User: What is the target?

Model: It is a bacterial protein with a guanylate kinase-like domain.

User: The binder is a nanobody, and both chains are numbered sequentially.

Target: MIITLTGASGTGKTTIARTLMERLPNALPLMSYTTRSPRPNDLPGDFSFISKQEFDEIASRDEFLWTARVGDTRYATKKEDLKQAFADEGAVRVMILVPERLPNVHAFAKALGMSNHVLSFAIASPGTDILLKRMRERGDDEIAIEKRIAATADFEEKARTAGVPLVWIQDEGDLDKKVSAVLRRIKSS

Starting nanobody: QVQLQESGGGSVQPGGSLTLSCAASGYIYDDSFMGWFRQAPGKENEGVAAILVADGSPTYADSVKGRFTISRDNAKDTVYLRMNSLKPEDTAIYYCASYESGGIDVPEDEYWGQGTQVTVSS

In silico complex, binder last:
Amino acid sequence: MIITLTGASGTGKTTIARTLMERLPNALPLMSYTTRSPRPNDLPGDFSFISKQEFDEIASRDEFLWTARVGDTRYATKKEDLKQAFADEGAVRVMILVPERLPNVHAFAKALGMSNHVLSFAIASPGTDILLKRMRERGDDEIAIEKRIAATADFEEKARTAGVPLVWIQDEGDLDKKVSAVLRRIKSS
Amino acid sequence: QVQLQESGGGSVQPGGSLTLSCAASGYIYDDSFMGWFRQAPGKENEGVAAILVADGSPTYADSVKGRFTISRDNAKDTVYLRMNSLKPEDTAIYYCASYESGGIDVPEDEYWGQGTQVTVSS
């Protein structure tokens, strides 16, 4: 089974993912491929750290389901890793995804006859007032604040219009409530 | 804008100790990490230690486990790296950073300090 988490900055998505993996038996990250350097906080199985040359070689063999660039860094997911995650009935794989990639994962699951093996969550952003308070405390100017609010709204609109089944987690204040809501939905599936 | 300012660098003899501090101006999201990276002359930047803001969980590179301790003062938005049993190979510029561990295709907010020099020489 694959669990996907989608949420803008400040939604607690990373902490929710880590807590899910602590509380669920056999929960692991779904491996991603990246050209960035390792960080001390990377968990086992989060990333395969590869060179740009290795990345291009794998891409040239059409082995990635999708690729992305963030600045000079590349990210990808392998088709085979998703297939293995769907076939492993005793395990849960956790992915953090942008809304634009939800259709890719769901379409791939459907093509394999595995649509019921993917469960996607969208974590609602804090209210505008909370986001404004946090950014002002950080010392951001009003132009930066406007851009962040617009980017957050755009992120959530993309999730609402992704055309895939999404479970929305609306409890914005308490991380434990968000984690409990995700766990309840996983258990009732 | 988050600004990060390192302090506490300097020169010590092997076996000595230093404590680095990193003061953040601005709010750091709970799902962010704050961490230390270092770059020795002619070497790549490497991660040293990180702390998850939400619960204070530390993580260390193998090369520093048992010798270095990362901690955070939530009230002051300050992160400390206590470095004990220093070795010549610990000589580097140490950078503080704040970042999210983003998913695939997610722009990450990353903020970096200017660095503080640590020199361990006999």

Where does it sit?

Model: It spans the target's S9 to T14 stretch, the R39 to N41 loop and a strand surface around W66 and Y75. Its acidic CDR3 side chains pair with the target's K13, R39 and R101. All structures and binding changes here are computed, not measured.

User: Does changing the nanobody's A to F at position 50, Y to F at 99, I to R at 104 and D to N at 105 reduce its hold?

Model: Yes, the predicted hold is greatly reduced, and no reliable pose emerges. The mutant gives up the hydroxyl available to the target's N41 and the charge paired with its R101, though no single cause stands out.

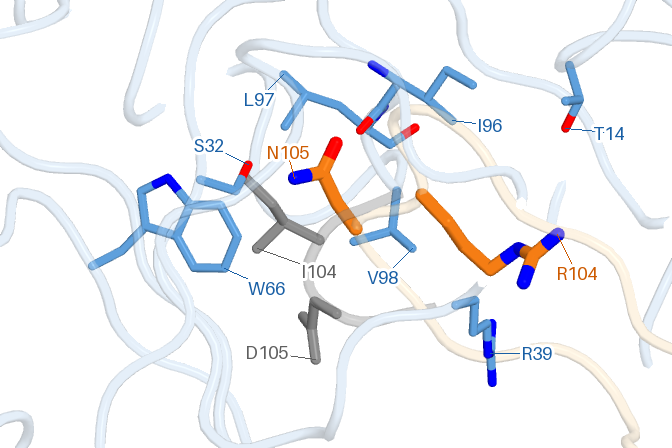
I to R at 104 and D to N at 105 near target W66 and I96, with old side chains gray, new ones orange and target residues blue. The close-ups each come from a single predicted structure, whose polar contacts are dashed; a bond that most other predictions lack is treated as absent in the text.

User: How would D to Q at 31, F to W at 33, Y to T at 99 and S to N at 101 change the interaction?

Model: They would weaken it sharply in the prediction, leaving the placement uncertain. All the original residues contact the target's T14 or N41, so together the substitutions may disrupt that patch.

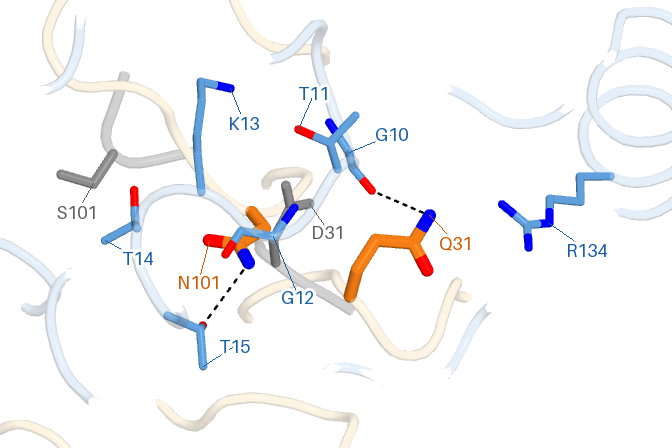
D to Q at 31 and S to N at 101, with target G10 to T15.

User: So if I introduce Y to G at 27, Y to N at 99, G to K at 103 and P to A at 107, does binding go down?

Model: Yes, predicted binding drops steeply, with no dependable pose. Rings resting on the target's R138, R39 and N41 disappear. Every mutant so far replaces the binder's Y99, which suggests it matters without isolating it.

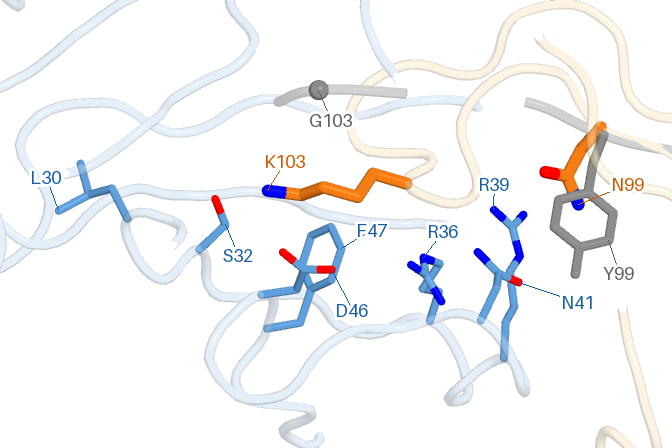
G to K at 103 and Y to N at 99, with target R39, N41 and D46.

User: Do G to K at 26, F to Q at 33, S to Q at 101 and E to W at 108 loosen the hold?

Model: Yes, the modelled hold is far looser, and the pose is unresolved. Losing the ring against the target's T14 and N41, or an acid paired with its R39, could contribute.

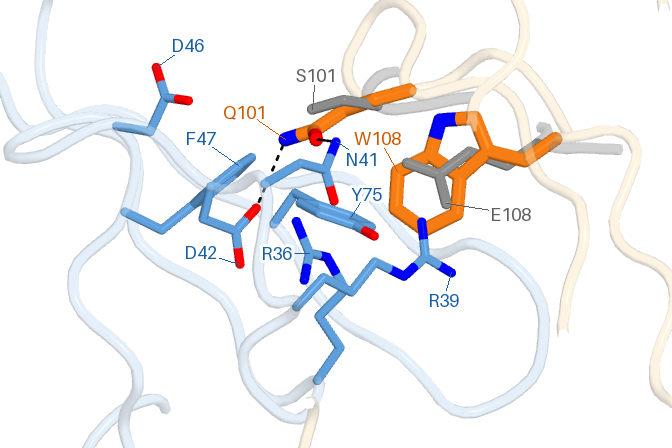
S to Q at 101 and E to W at 108, with target R36, R39 and Y75.

User: How would Y to R at 27 change things?

Model: It likely wouldn't change predicted binding. Like the tyrosine, the arginine lies against the target's R138. A new hydrogen bond from binder D31 to the target's G10 backbone may offset the repulsion between like charges.

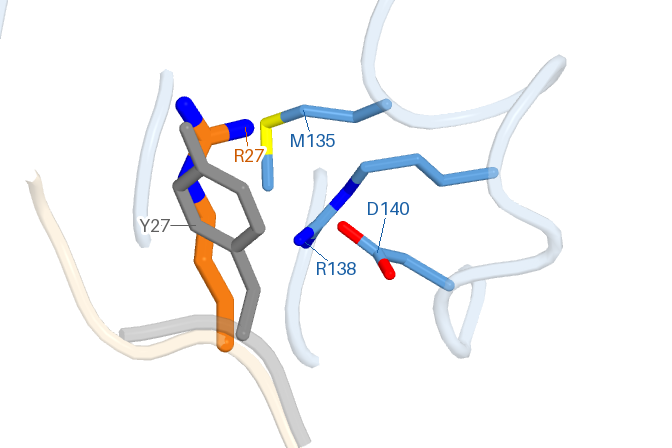
Y to R at 27 beside target R138.

User: If I introduce F to Y at 33, does binding go down?

Model: No, predicted binding goes up, and this mutant becomes the parent sequence. The CDR1 ring stays on the target's N41 but leaves T14. The pose shifts, letting binder I104 pack on target T14 and I96, and binder D105 form a backbone hydrogen bond with I96. The added hydroxyl shows no bond of its own, so the gain may come from repositioning.

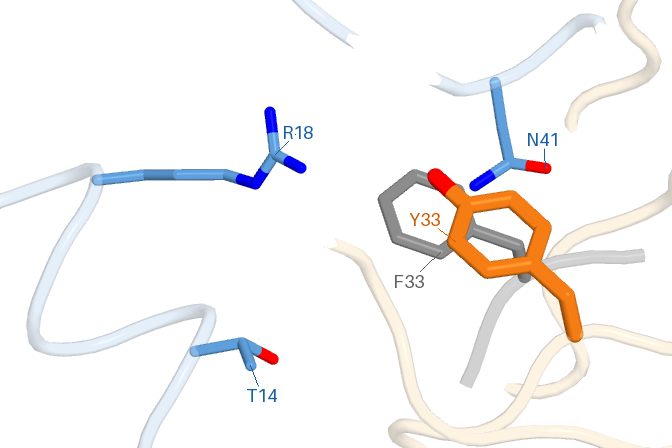
F to Y at 33, with target T14, R18 and N41.

User: Do G to F at 103, I to F at 104, D to R at 105 and E to L at 110 reduce the hold?

Model: Yes, the computed hold is much weaker, with no trustworthy pose. The parent's G103 bonds through its backbone to target D46, and its E110 pairs with target R39. Added bulk and lost negative charge probably suit this arginine-rich site poorly.

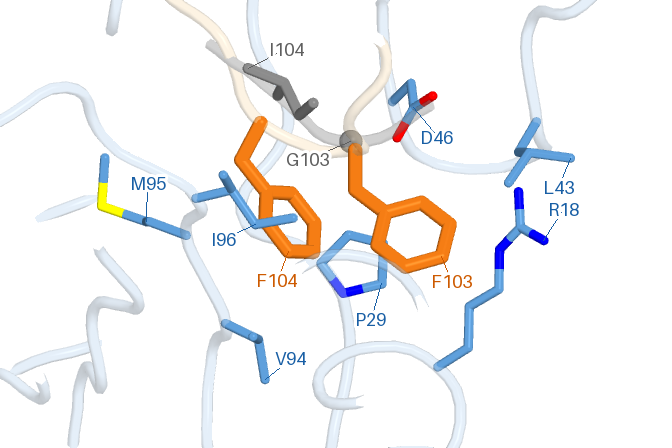
G to F at 103 and I to F at 104, with target D46 and I96.

User: How would A to M at 50, G to Y at 102, G to V at 103 and D to A at 105 affect the interaction?

Model: They are expected to weaken it. The methionine gains packing on the target's P40, but the tyrosine makes only glancing contact. Position 103 loses its bond to target D46, and 105 loses those to target S32 and I96, which may outweigh the gain.

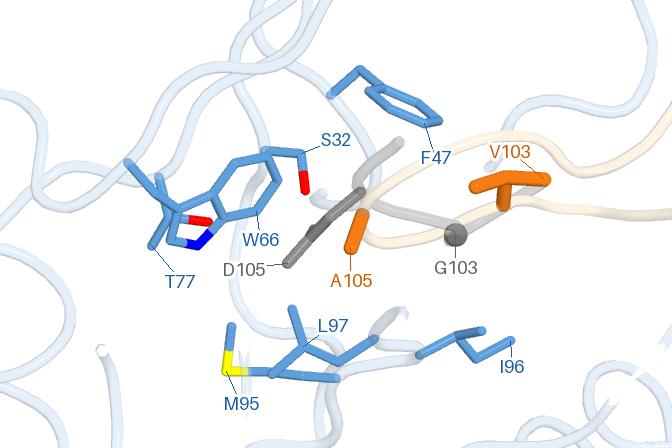
D to A at 105 and G to V at 103, with target S32, F47 and W66.

User: With G to S at 26, Y to R at 29, G to V at 103 and P to K at 107, does binding fall?

Model: Yes, predicted binding drops. In a shifted pose, positions 26 and 103 lose their backbone bonds to the target's R138 and D46. Position 29 bonds to target S9 but leaves R148, and 107 trades target Y75 for V98. The individual costs can't be separated.

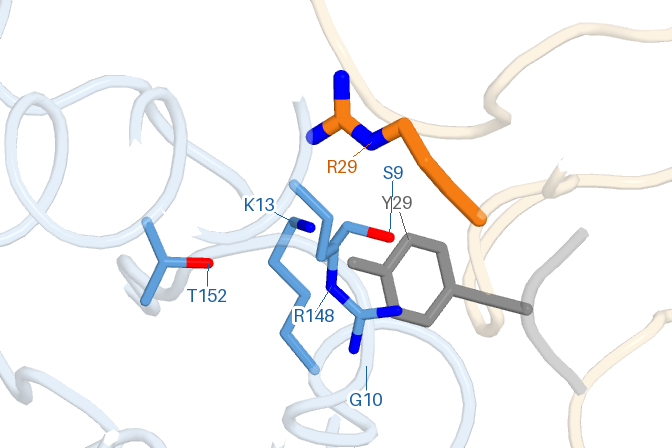
Y to R at 29, with target S9 and R148.

User: Does L to F at 52 reduce the hold?

Model: No, the modelled hold is about the same, so the parent keeps leucine. That CDR2 leucine has no stable contact, whereas the ring reaches the target's T14 and R18. Binder I104 and V106 lose packing on target T14 and W66, perhaps cancelling the benefit.

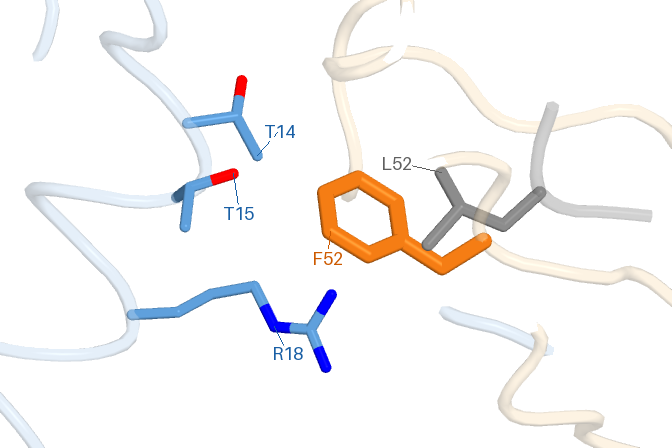
L to F at 52, with target T14, T15 and R18.

User: How would L to F at 52, S to N at 101, I to P at 104 and P to G at 107 change the interaction?

Model: They would strengthen it in the prediction, making this mutant the parent sequence. The pose shifts, and binder F52 covers the target's T14, T15 and R18. Position 101 leaves target T14 to hydrogen-bond with R36, R39, N41 and D42, which suits an amide that both donates and accepts. Binder P104 settles on target A68, V70 and Y75, while G107 only brushes V98. The phenylalanine alone was neutral and the asparagine appeared in a much weaker mutant, so credit belongs to the combination.

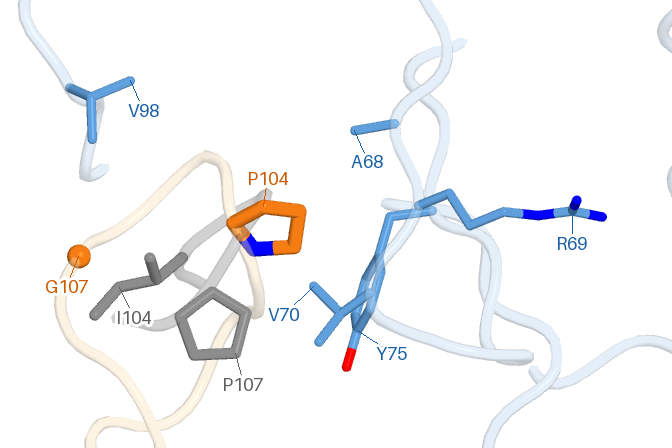
I to P at 104 and P to G at 107, with target A68, V70, Y75 and V98.

User: So if I introduce Y to S at 33, does binding go down?

Model: Yes, computed binding drops. In this parent, the tyrosine packs on the target's N41 and hydrogen-bonds to R18. Serine bonds to N41 but seems too short for R18, and binder T59 loses its bonds to the target's P40 and N41 backbone.

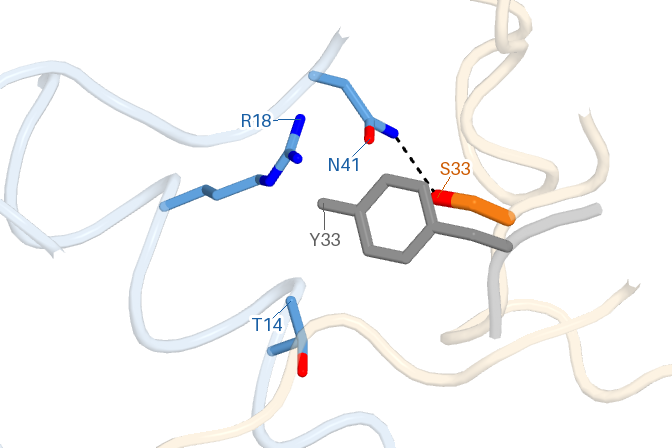
Y to S at 33, with target R18 and N41.

User: Does E to S at 108 loosen the hold?

Model: No, the predicted hold is essentially unaffected, and the parent stays. The glutamate's packing and hydrogen bond with the target's S9 vanish, so they appear dispensable.

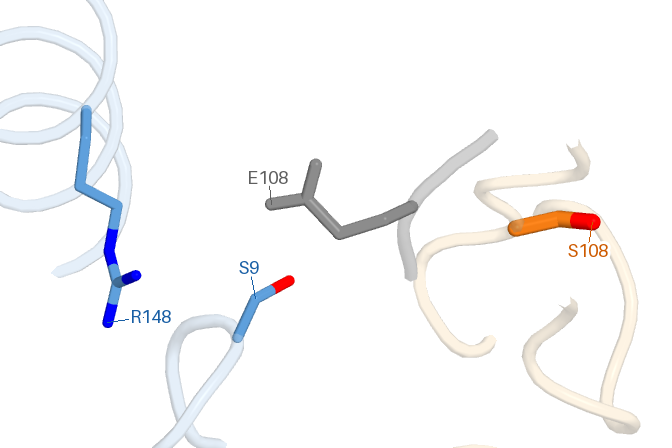
E to S at 108, with target S9 and R148.

User: How would Y to L at 33 change the interaction?

Model: It is predicted to weaken it greatly. Leucine still packs on the target's N41 but cannot hydrogen-bond to R18, and binder D31 loses its bonds to target T15. Serine costs less, hinting that polarity matters here alongside reach.

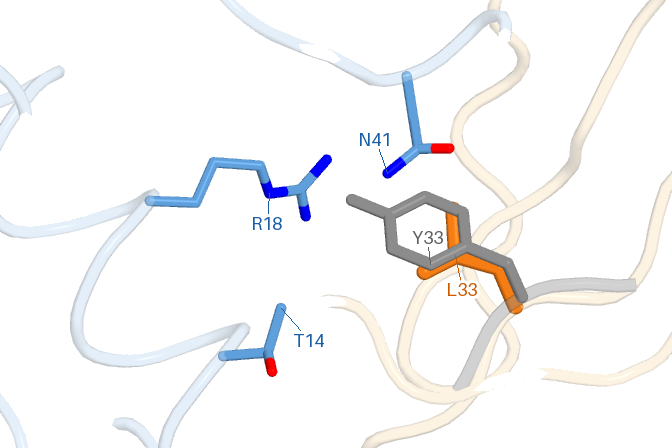
Y to L at 33, with target T14, R18 and N41.

User: If I introduce G to V at 102, does binding go down?

Model: Yes, modelled binding drops. Either residue only grazes the target's F47 and Y75, so local contacts don't explain it. Valine may restrict the CDR3 backbone, and binder Y29 and T59 lose packing on target S9 and P40.

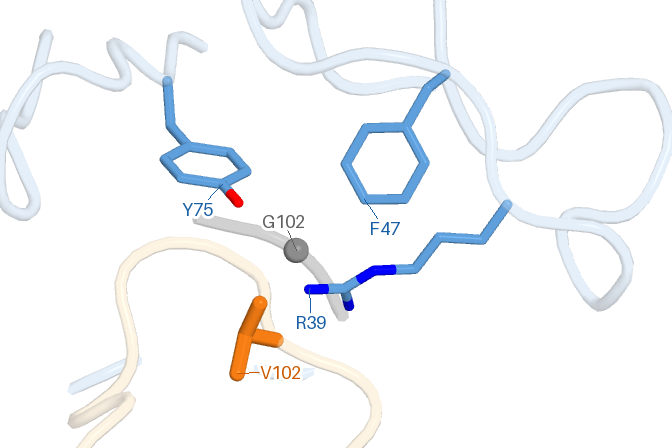
G to V at 102, with target F47 and Y75.

User: Do Y to F at 33, F to L at 52, N to S at 101 and P to L at 104 reduce the hold?

Model: Yes, the expected hold is far weaker. Position 33 loses its hydrogen bond to the target's R18, 52 barely reaches T15, and 101 loses its polar network. Position 104 keeps target Y75 but trades A68 and V70 for W66. These losses probably add up.

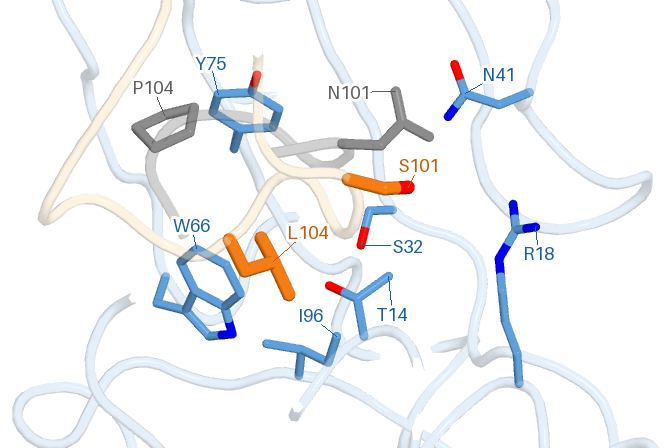
P to L at 104 and N to S at 101, with target T14, N41, W66 and Y75.

User: Which design is best overall, and what does this target want?

Model: The best carries Y33, F52, N101, P104 and G107. Its predicted binding is far better than the start's, with moderate confidence in the interface.

Final nanobody: QVQLQESGGGSVQPGGSLTLSCAASGYIYDDSYMGWFRQAPGKENEGVAAIFVADGSPTYADSVKGRFTISRDNAKDTVYLRMNSLKPEDTAIYYCASYENGGPDVGEDEYWGQGTQVTVSS

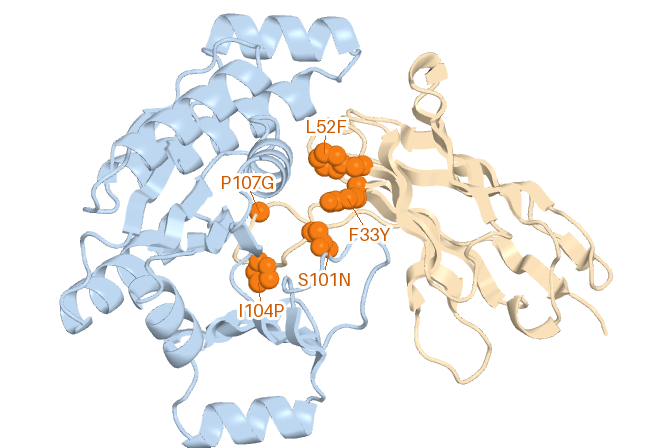
The final complex, with the target pale blue, the binder pale orange and substituted side chains as orange spheres.

The predictions most clearly favor tyrosine at binder position 33, whose ring and hydroxyl span the target's N41 and R18, and glycine at 102. As a set, they favor an aromatic at 52 against target T14 and R18, an amide at 101 in the target's R36 to D42 loop, proline at 104 near target Y75, and glycine at 107.

The modelled interface also rests on binder Y29 and Y99 against target R148 and N41, binder D31 at target T14 and T15, and acids at 100, 105 and 110 facing target K13, R101 and R39, though none is tested alone. Positions 27 and 108 each tolerate a substitution. The predictions argue against serine or leucine at 33, valine at 102, and combinations that crowd 103 or remove Y99 or D105.